User: What surface of this tail fiber protein does the nanobody cover?

Target: MIGLGLNIWRNQAGSRLGPELVVNGDFSNGATGWTLGTNWAVSAGLLVATAAAQDSFTKTTAGVVIAGKSYQIKIDAPAYTSGGWKVLLEGGANVFGDKTGSGSFTAIVPVTVTGSLYIWANALLTAAFDNVSVREVLPPT

Starting nanobody: QVQLQESGGGLVQAGGSLRLSCAVSGISVSDIIAYWYRQAPGKQRELVAIITTEGNTNYADSAKGRFTISRDNTKNTVYLQMDNLKPEDTAVYYCNAMSRRGSYWGQGTQVTVSS

The predicted pose of the binder on its target:
């Protein structure tokens, strides 16, 4: 498969992406499309955790990933005060690893369990999130 | 160039009151979530109060009924009104602003409550 393996990095950089699957991922429409845990709220177009207990979370209300497919997943964490966080898919896959800071994160992940995306407090969390995106990485043509 | 400056701390007798101010520059208080924290000697910093951009407030159990967070958009300032002060309220008090641009801290103001 020499021609198909020309350059995996270039294929991934030029990969065809499906449509955006996250409803209201920029939080411009309040909490629409999101199920908020205790001490999670939308304020000023941000998803904000304020002293959110370990293992509390906010999730997409609808499922956004399907088992057997791969997805590009993005999140911004523009403001971080304290605690720990992670992004999980249904079934517990940890998309970006454990985080204790701000930043912008992108990953392409294969999915084994159909369901939602979770933004999850690892420790007592005070931080803000924005620009959550899930798009299928379409198979090569 | 977001900057926060606390003021209004000092020495007060138990049962007394203080109002702390957090002057904000470089961003509007209408665009931040504002927090008050405190740190007593030998203790970890603890959350005291929050006011969201929508004006919703919440308080730590130790502050409920005695402390009030507020803001004045005209003065671009966040306040913490502290009533019925106790020696246990002795701490350095910090304001924090959370915004799309990041999380910003003031330098703190000392509050000392004598018995």
């Amino acid at each position: 498969m020499i021609g198909l393996g020309l350059n995996i990095w270039r294929n991934q950089a030029g990969s065809r992406l499906g449509p955006e699957l996250v409803v209201n991922g920029d939080f411009s429409n309040g909490a629409t499309g999101w199920t908020l845990g205790t001490n999670w709220a939308v304020s000023a177009g941000l998803l904000v955790a304020t002293a959110a207990a370990q293992d509390s979370f906010t999730k997409t209300t609808a499922g956004v990933v399907i088992a057997g497919k791969s997805y590009q997943i993005k999140i911004d964490a523009p403001a971080y005060t304290s605690g720990g966080w992670k992004v999980l898919l249904e079934g517990g896959a940890n998309v970006f690893g454990d985080k204790t800071g701000s930043g912008s994160f992108t990953a392409i992940v294969p999915v084994t369990v159909t369901g939602s995306l979770y933004i999850w407090a690892n420790a007592l969390l005070t931080a803000a999130f924005d620009n959550v995106s899930v798009r299928e990485v379409l198979p090569p043509t | 160039q977001v900057q926060l400056q606390e003021s209004g701390g000092g020495l007060v007798q138990a049962g007394g009151s203080l109002r702390l101010s957090c002057a904000v520059s470089g961003i509007s208080v209408s665009d931040i979530i504002a927090y008050w924290y405190r740190q007593a000697p030998g203790k970890q910093r603890e959350l005291v109060a929050i006011i969201t951009t929508e004006g919703n407030t919440n308080y730590a159990d130790s502050a409920k009924g005695r402390f009030t967070i507020s803001r004045d958009n005209t003065k671009n300032t966040v306040y913490l009104q502290m009533d019925n002060l106790k020696p246990e309220d002795t701490a350095v008090y910090y304001c924090n602003a959370m915004s799309r641009r990041g999380s910003y801290w003031g330098q703190g103001t000392q509050v000392t409550v004598s018995s």

Model: It covers several strands and adjoining loops rich in small side chains, including target Ser43 to Thr50, Ala79 to Thr81 and Thr126 to Asp130. Every structure and binding verdict here comes from computation, not measurement. Nanobody residues are numbered sequentially, without an antibody scheme.

User: After Thr52Ser, is binding tighter or looser?

Model: Neither, really, in the prediction. This CDR2 residue only grazes target Ser43 with or without its methyl group. The starting design remains the parent sequence, the best so far, on which each round builds.

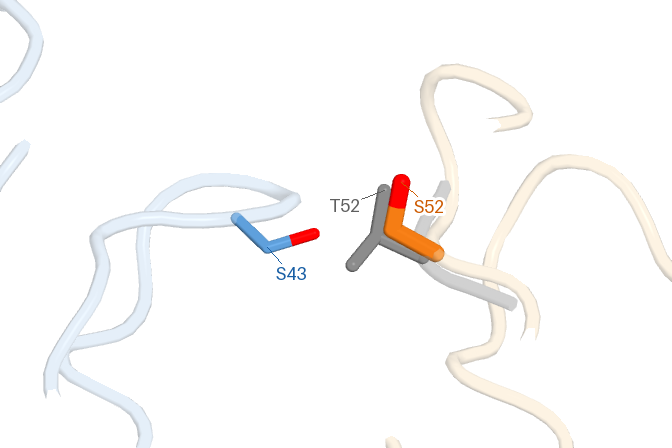
Thr52Ser beside target Ser43, with the old side chain gray, the new one orange and the target blue. Only one of the repeated predictions is pictured each time, with dashes for its possible hydrogen bonds; the text goes by what most predictions agree on, which may be fewer bonds.

User: With Met98Phe, would the nanobody bind better or worse?

Model: Better, as modelled. In CDR3, methionine rests against target Ala79, Thr126, Ala127 and Ala128. Phenylalanine keeps these and adds Val48 and Tyr80, probably because a flat ring covers small side chains well. Binder Ile33 also gains packing, while binder Ser103 and Trp105 let go of target Thr81. This becomes the parent sequence.

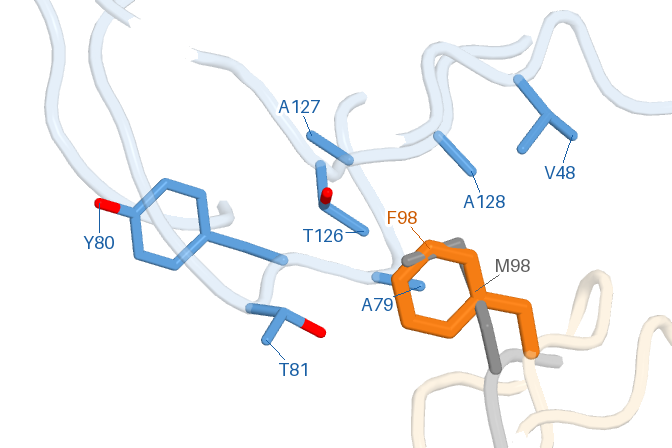
Met98Phe among target Val48, Ala79, Tyr80 and Thr126 to Ala128.

User: For Ser103Gly, which way does binding move, if at all?

Model: Sharply downward, by prediction. The CDR3 serine lies against target Ala79, whereas glycine only skims Pro78 and Ala79, and binder Ile33 loses target Val48. Removing the side chain may both cost packing and loosen the loop.

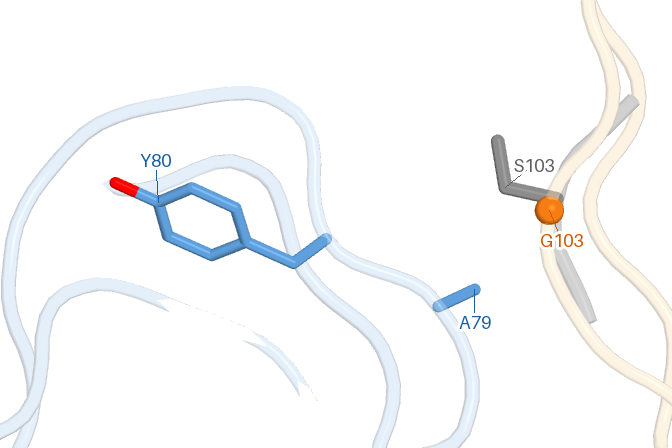
Ser103Gly beside target Ala79 and Tyr80.

User: True or false: Ile33Arg/Arg100Ala binds less tightly than the parent sequence.

Model: True; predicted binding is far weaker. In the parent sequence, CDR1 Ile33 meets target Ser43, Ala44 and Val48, while CDR3 Arg100 forms a salt bridge with target Asp130 and hydrogen bonds to the backbone of Asp26 and Gly45. The variant cannot be placed reliably, and either substitution could be responsible.

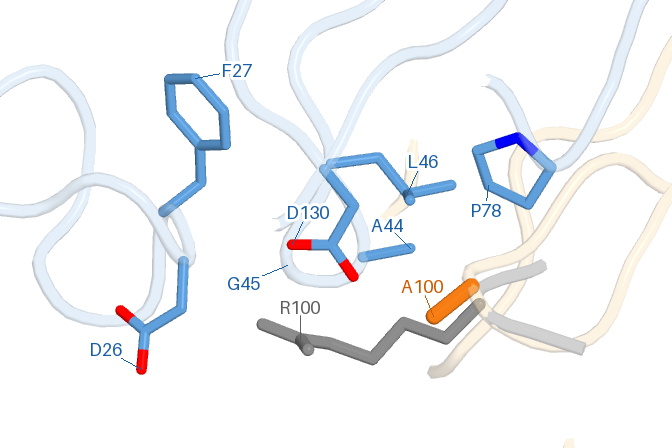
Arg100Ala, overlaid on the earlier pose, near target Asp26, Gly45 and Asp130.

User: Does Gly102Leu tighten or loosen binding?

Model: It is expected to loosen it greatly. This CDR3 glycine only brushes target Pro78 and Ala79, and leucine yields no dependable pose. The loop may need glycine's flexibility or small size, but the contacts do not settle it.

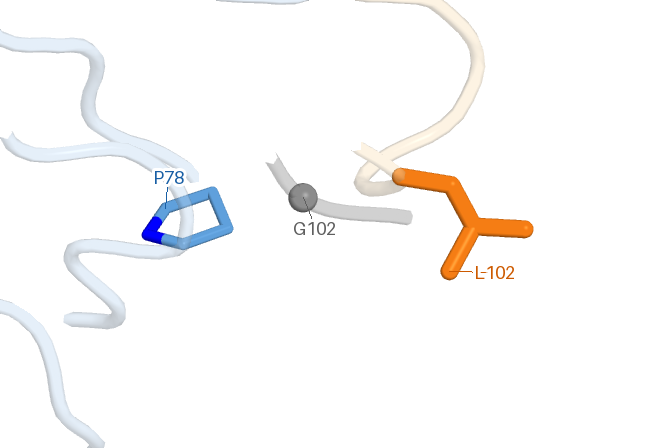
Gly102Leu beside target Pro78.

User: Would Tyr35Arg bind better or worse?

Model: Much worse, the prediction says. Binder Tyr35 hydrogen bonds to target Thr50 and leans on Thr50 and Thr126. The arginine variant's placement is uncertain, but a flexible, charged chain plausibly makes a poor replacement for that ring.

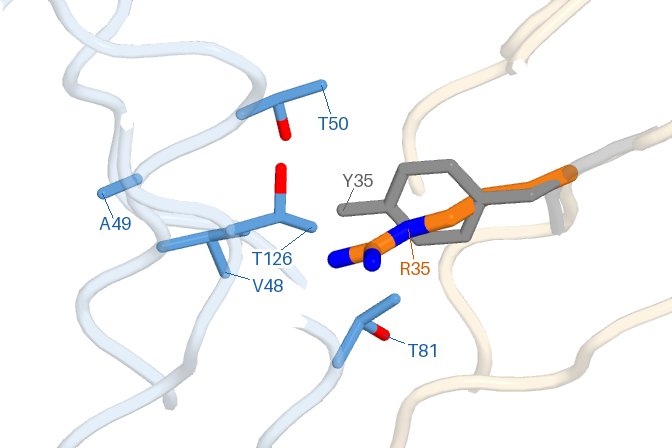
Tyr35Arg, overlaid on the earlier pose, near target Thr50 and Thr126.

User: For Ile32Tyr/Arg100Lys, what is the direction of any change?

Model: Upward: computed binding improves, giving a new parent sequence. Position 32 in CDR1 hardly reaches target Ala44 either way. Binder Lys100 keeps the salt bridge to target Asp130 and the bond to Gly45's backbone, though not Asp26's. Binder Thr53 and Phe98 also shed some contact, so the contacts do not explain the gain, and neither substitution can take sole credit.

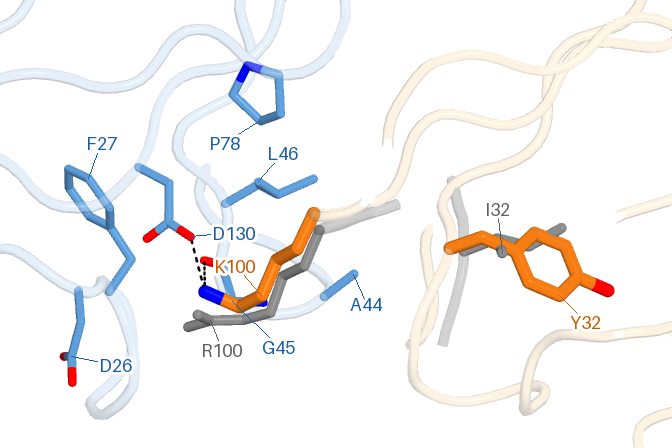
Ile32Tyr/Arg100Lys with target Ala44, Gly45, Leu46 and Asp130.

User: True or false: Ile50Phe weakens binding.

Model: False; predicted binding is roughly equal. Either side chain at this CDR2 position sits against target Thr50, and the larger ring finds no new partner. The parent sequence keeps isoleucine.

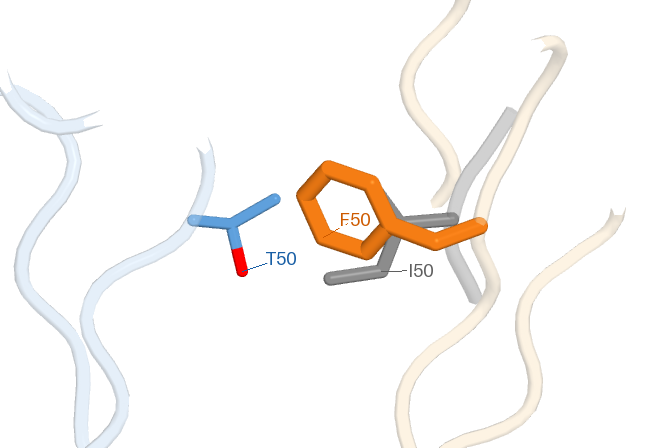
Ile50Phe beside target Thr50.

User: After Tyr32Ile/Ile33Leu, tighter or looser?

Model: Looser, as modelled. Binder position 32 stays marginal, while Leu33 keeps target Val48 but gives up Ser43 and Ala44. Other contacts come and go. Isoleucine's branching may fit better at 33, but the reversion at 32 could also matter.

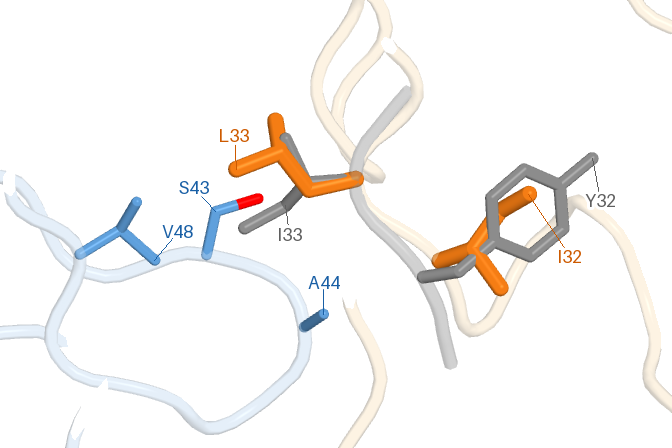
Tyr32Ile/Ile33Leu with target Ser43, Ala44 and Val48.

User: Would Phe98Leu/Ser99Gly bind better or worse?

Model: Far worse, by prediction. Binder Leu98 reaches target Leu46 and Ala79, abandoning Tyr80 and Thr126 to Ala128, while position 99 makes only glancing contact before and after. The nanobody shifts, and its Tyr35 separates from target Thr50. This round alone cannot divide the blame.

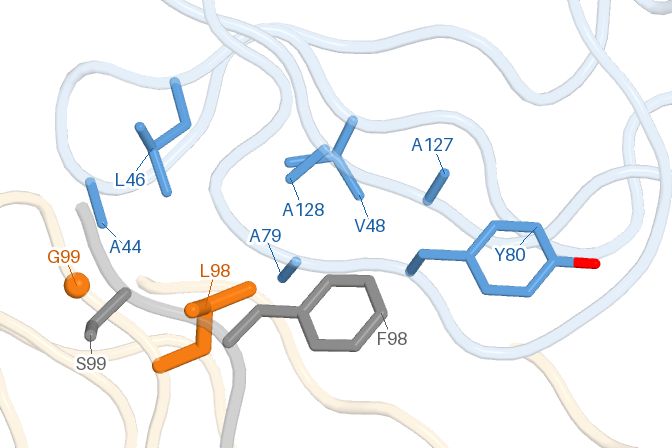
Phe98Leu/Ser99Gly with target Leu46, Ala79, Tyr80 and Ala128.

User: Which way, if any, does Tyr35His move binding?

Model: Downward: modelled binding deteriorates. Tyrosine engages target Thr50 and Thr126, but histidine holds no lasting contact, perhaps because it is too short. A new hydrogen bond from binder Tyr37 to target Thr81 apparently fails to compensate.

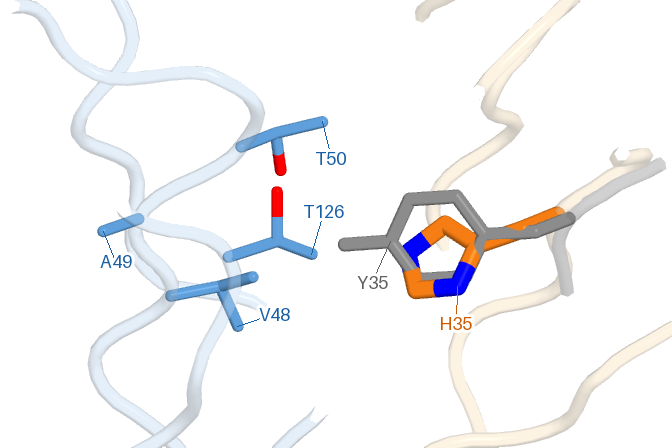
Tyr35His near target Thr50 and Thr126.

User: True or false: Asn58Asp binds less tightly than the parent sequence.

Model: True, and the predicted loss is large. The CDR2 asparagine just grazes target Asn39, aspartate makes no stable contact, and binder Thr52 loses its packing against target Ser43. The added negative charge may be unwelcome, but such small contact changes leave the size of the loss unexplained.

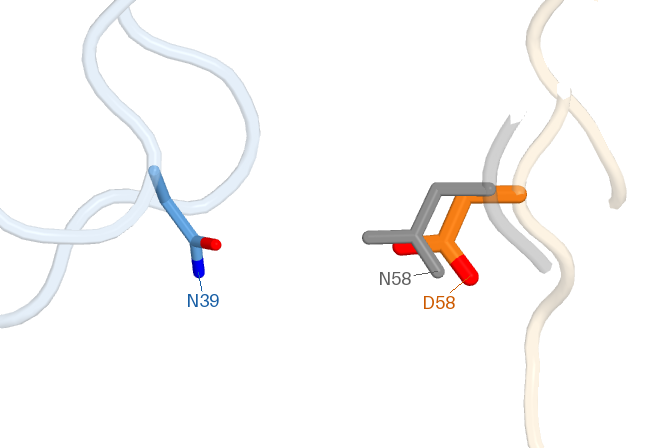
Asn58Asp near target Asn39.

User: Is Ser103Ala tighter or looser?

Model: Looser, in the prediction, although both side chains rest on target Ala79. Since glycine also fares badly here, serine's hydroxyl may contribute something the contacts do not show, such as shaping CDR3.

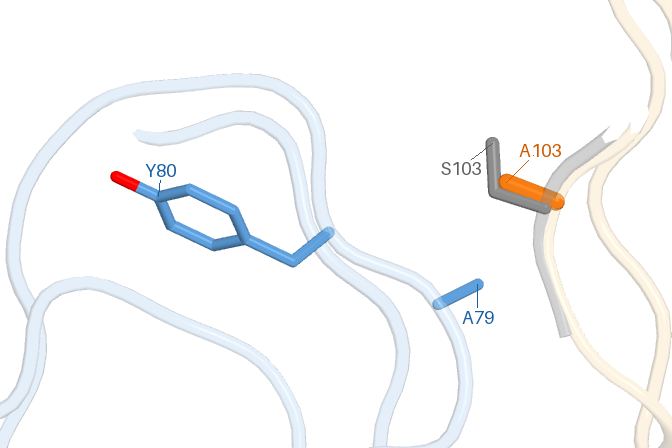
Ser103Ala beside target Ala79 and Tyr80.

User: Would Phe98Leu alone bind better or worse?

Model: Much worse, as computed. Leucine retains target Ala79 but loses Tyr80 and Thr126 to Ala128, and binder Tyr35 and Ser103 lose packing too. Replacing the ring is thus damaging even with binder Ser99 intact.

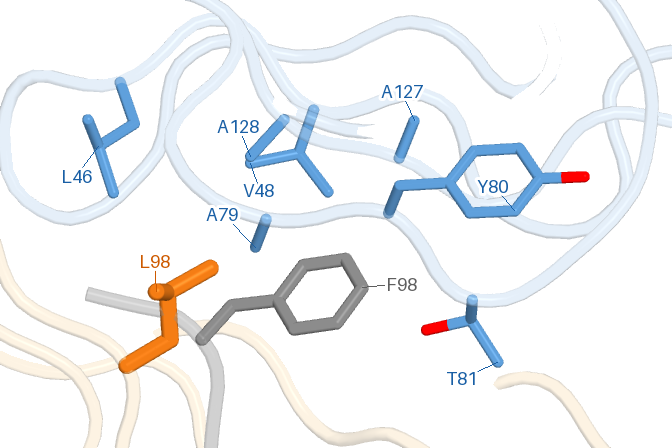
Phe98Leu among target Ala79, Tyr80, Ala127 and Ala128.

User: For Thr53Ala, what is the direction of any change?

Model: Upward: predicted binding improves, and this becomes the parent sequence. The CDR2 residue loses its side-chain hydrogen bond to target Ser43 but keeps its backbone bond there and its packing against Ala44. Possibly the hydroxyl's bond does not repay the cost of shedding water.

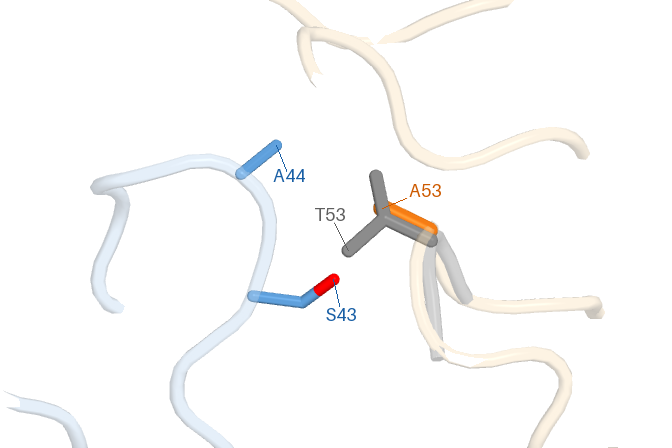
Thr53Ala beside target Ser43 and Ala44.

User: True or false: Phe98Trp weakens binding.

Model: True; it is expected to bind far less tightly. Tryptophan touches the same target residues as phenylalanine, but binder Tyr35 loses target Thr50 and binder Ile33 loses target Val48. Although binder Tyr37 gains a hydrogen bond to target Thr81, the bulkier ring seems to push other neighbors off the surface.

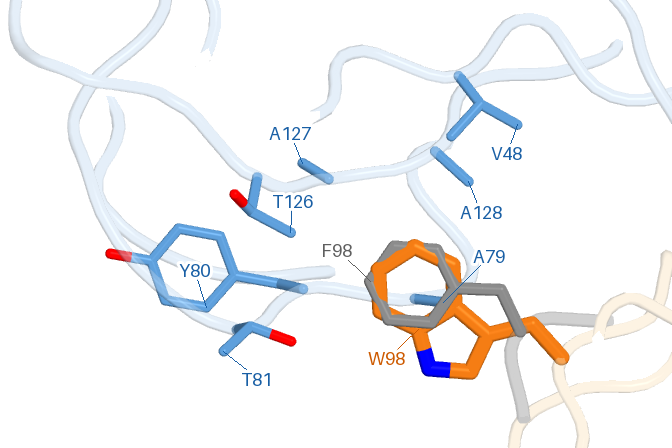
Phe98Trp among target Val48, Ala79, Tyr80 and Thr126 to Ala128.

User: Which design is best overall?

Model: The one carrying Ile32Tyr/Thr53Ala/Met98Phe/Arg100Lys. It is predicted to bind far better than the start, with a confidently modelled interface.

Its sequence: QVQLQESGGGLVQAGGSLRLSCAVSGISVSDYIAYWYRQAPGKQRELVAIITAEGNTNYADSAKGRFTISRDNTKNTVYLQMDNLKPEDTAVYYCNAFSKRGSYWGQGTQVTVSS

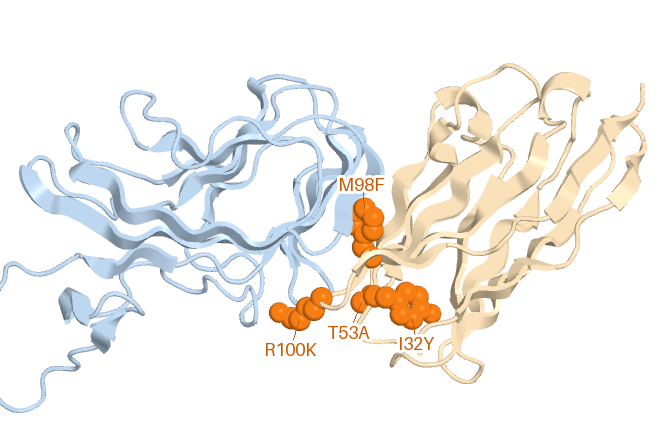
The final complex, with the target pale blue, the binder pale orange and side chains that differ from the start as orange spheres.

User: What does this target want from a binder?

Model: The predictions favor a ring of the right size over target Ala79, Tyr80 and Thr126 to Ala128: phenylalanine at binder position 98 beats methionine, leucine and tryptophan. Around it, they favor binder Tyr35 bonding to target Thr50, and binder Ser103 against target Ala79. In CDR2, a small alanine suits position 53, whose backbone joins binder Glu54 in bonding to target Ser43. Isoleucine at 33 and a positive charge at 100, facing target Asp130, also appear useful, though that evidence comes from paired substitutions.

Binder positions 50 and 52 tolerate phenylalanine and serine, respectively, without gain. The predictions argue against arginine or histidine at 35, aspartate at 58, leucine in place of Gly102, and trimming Ser103, so even residues that hardly touch this target need care.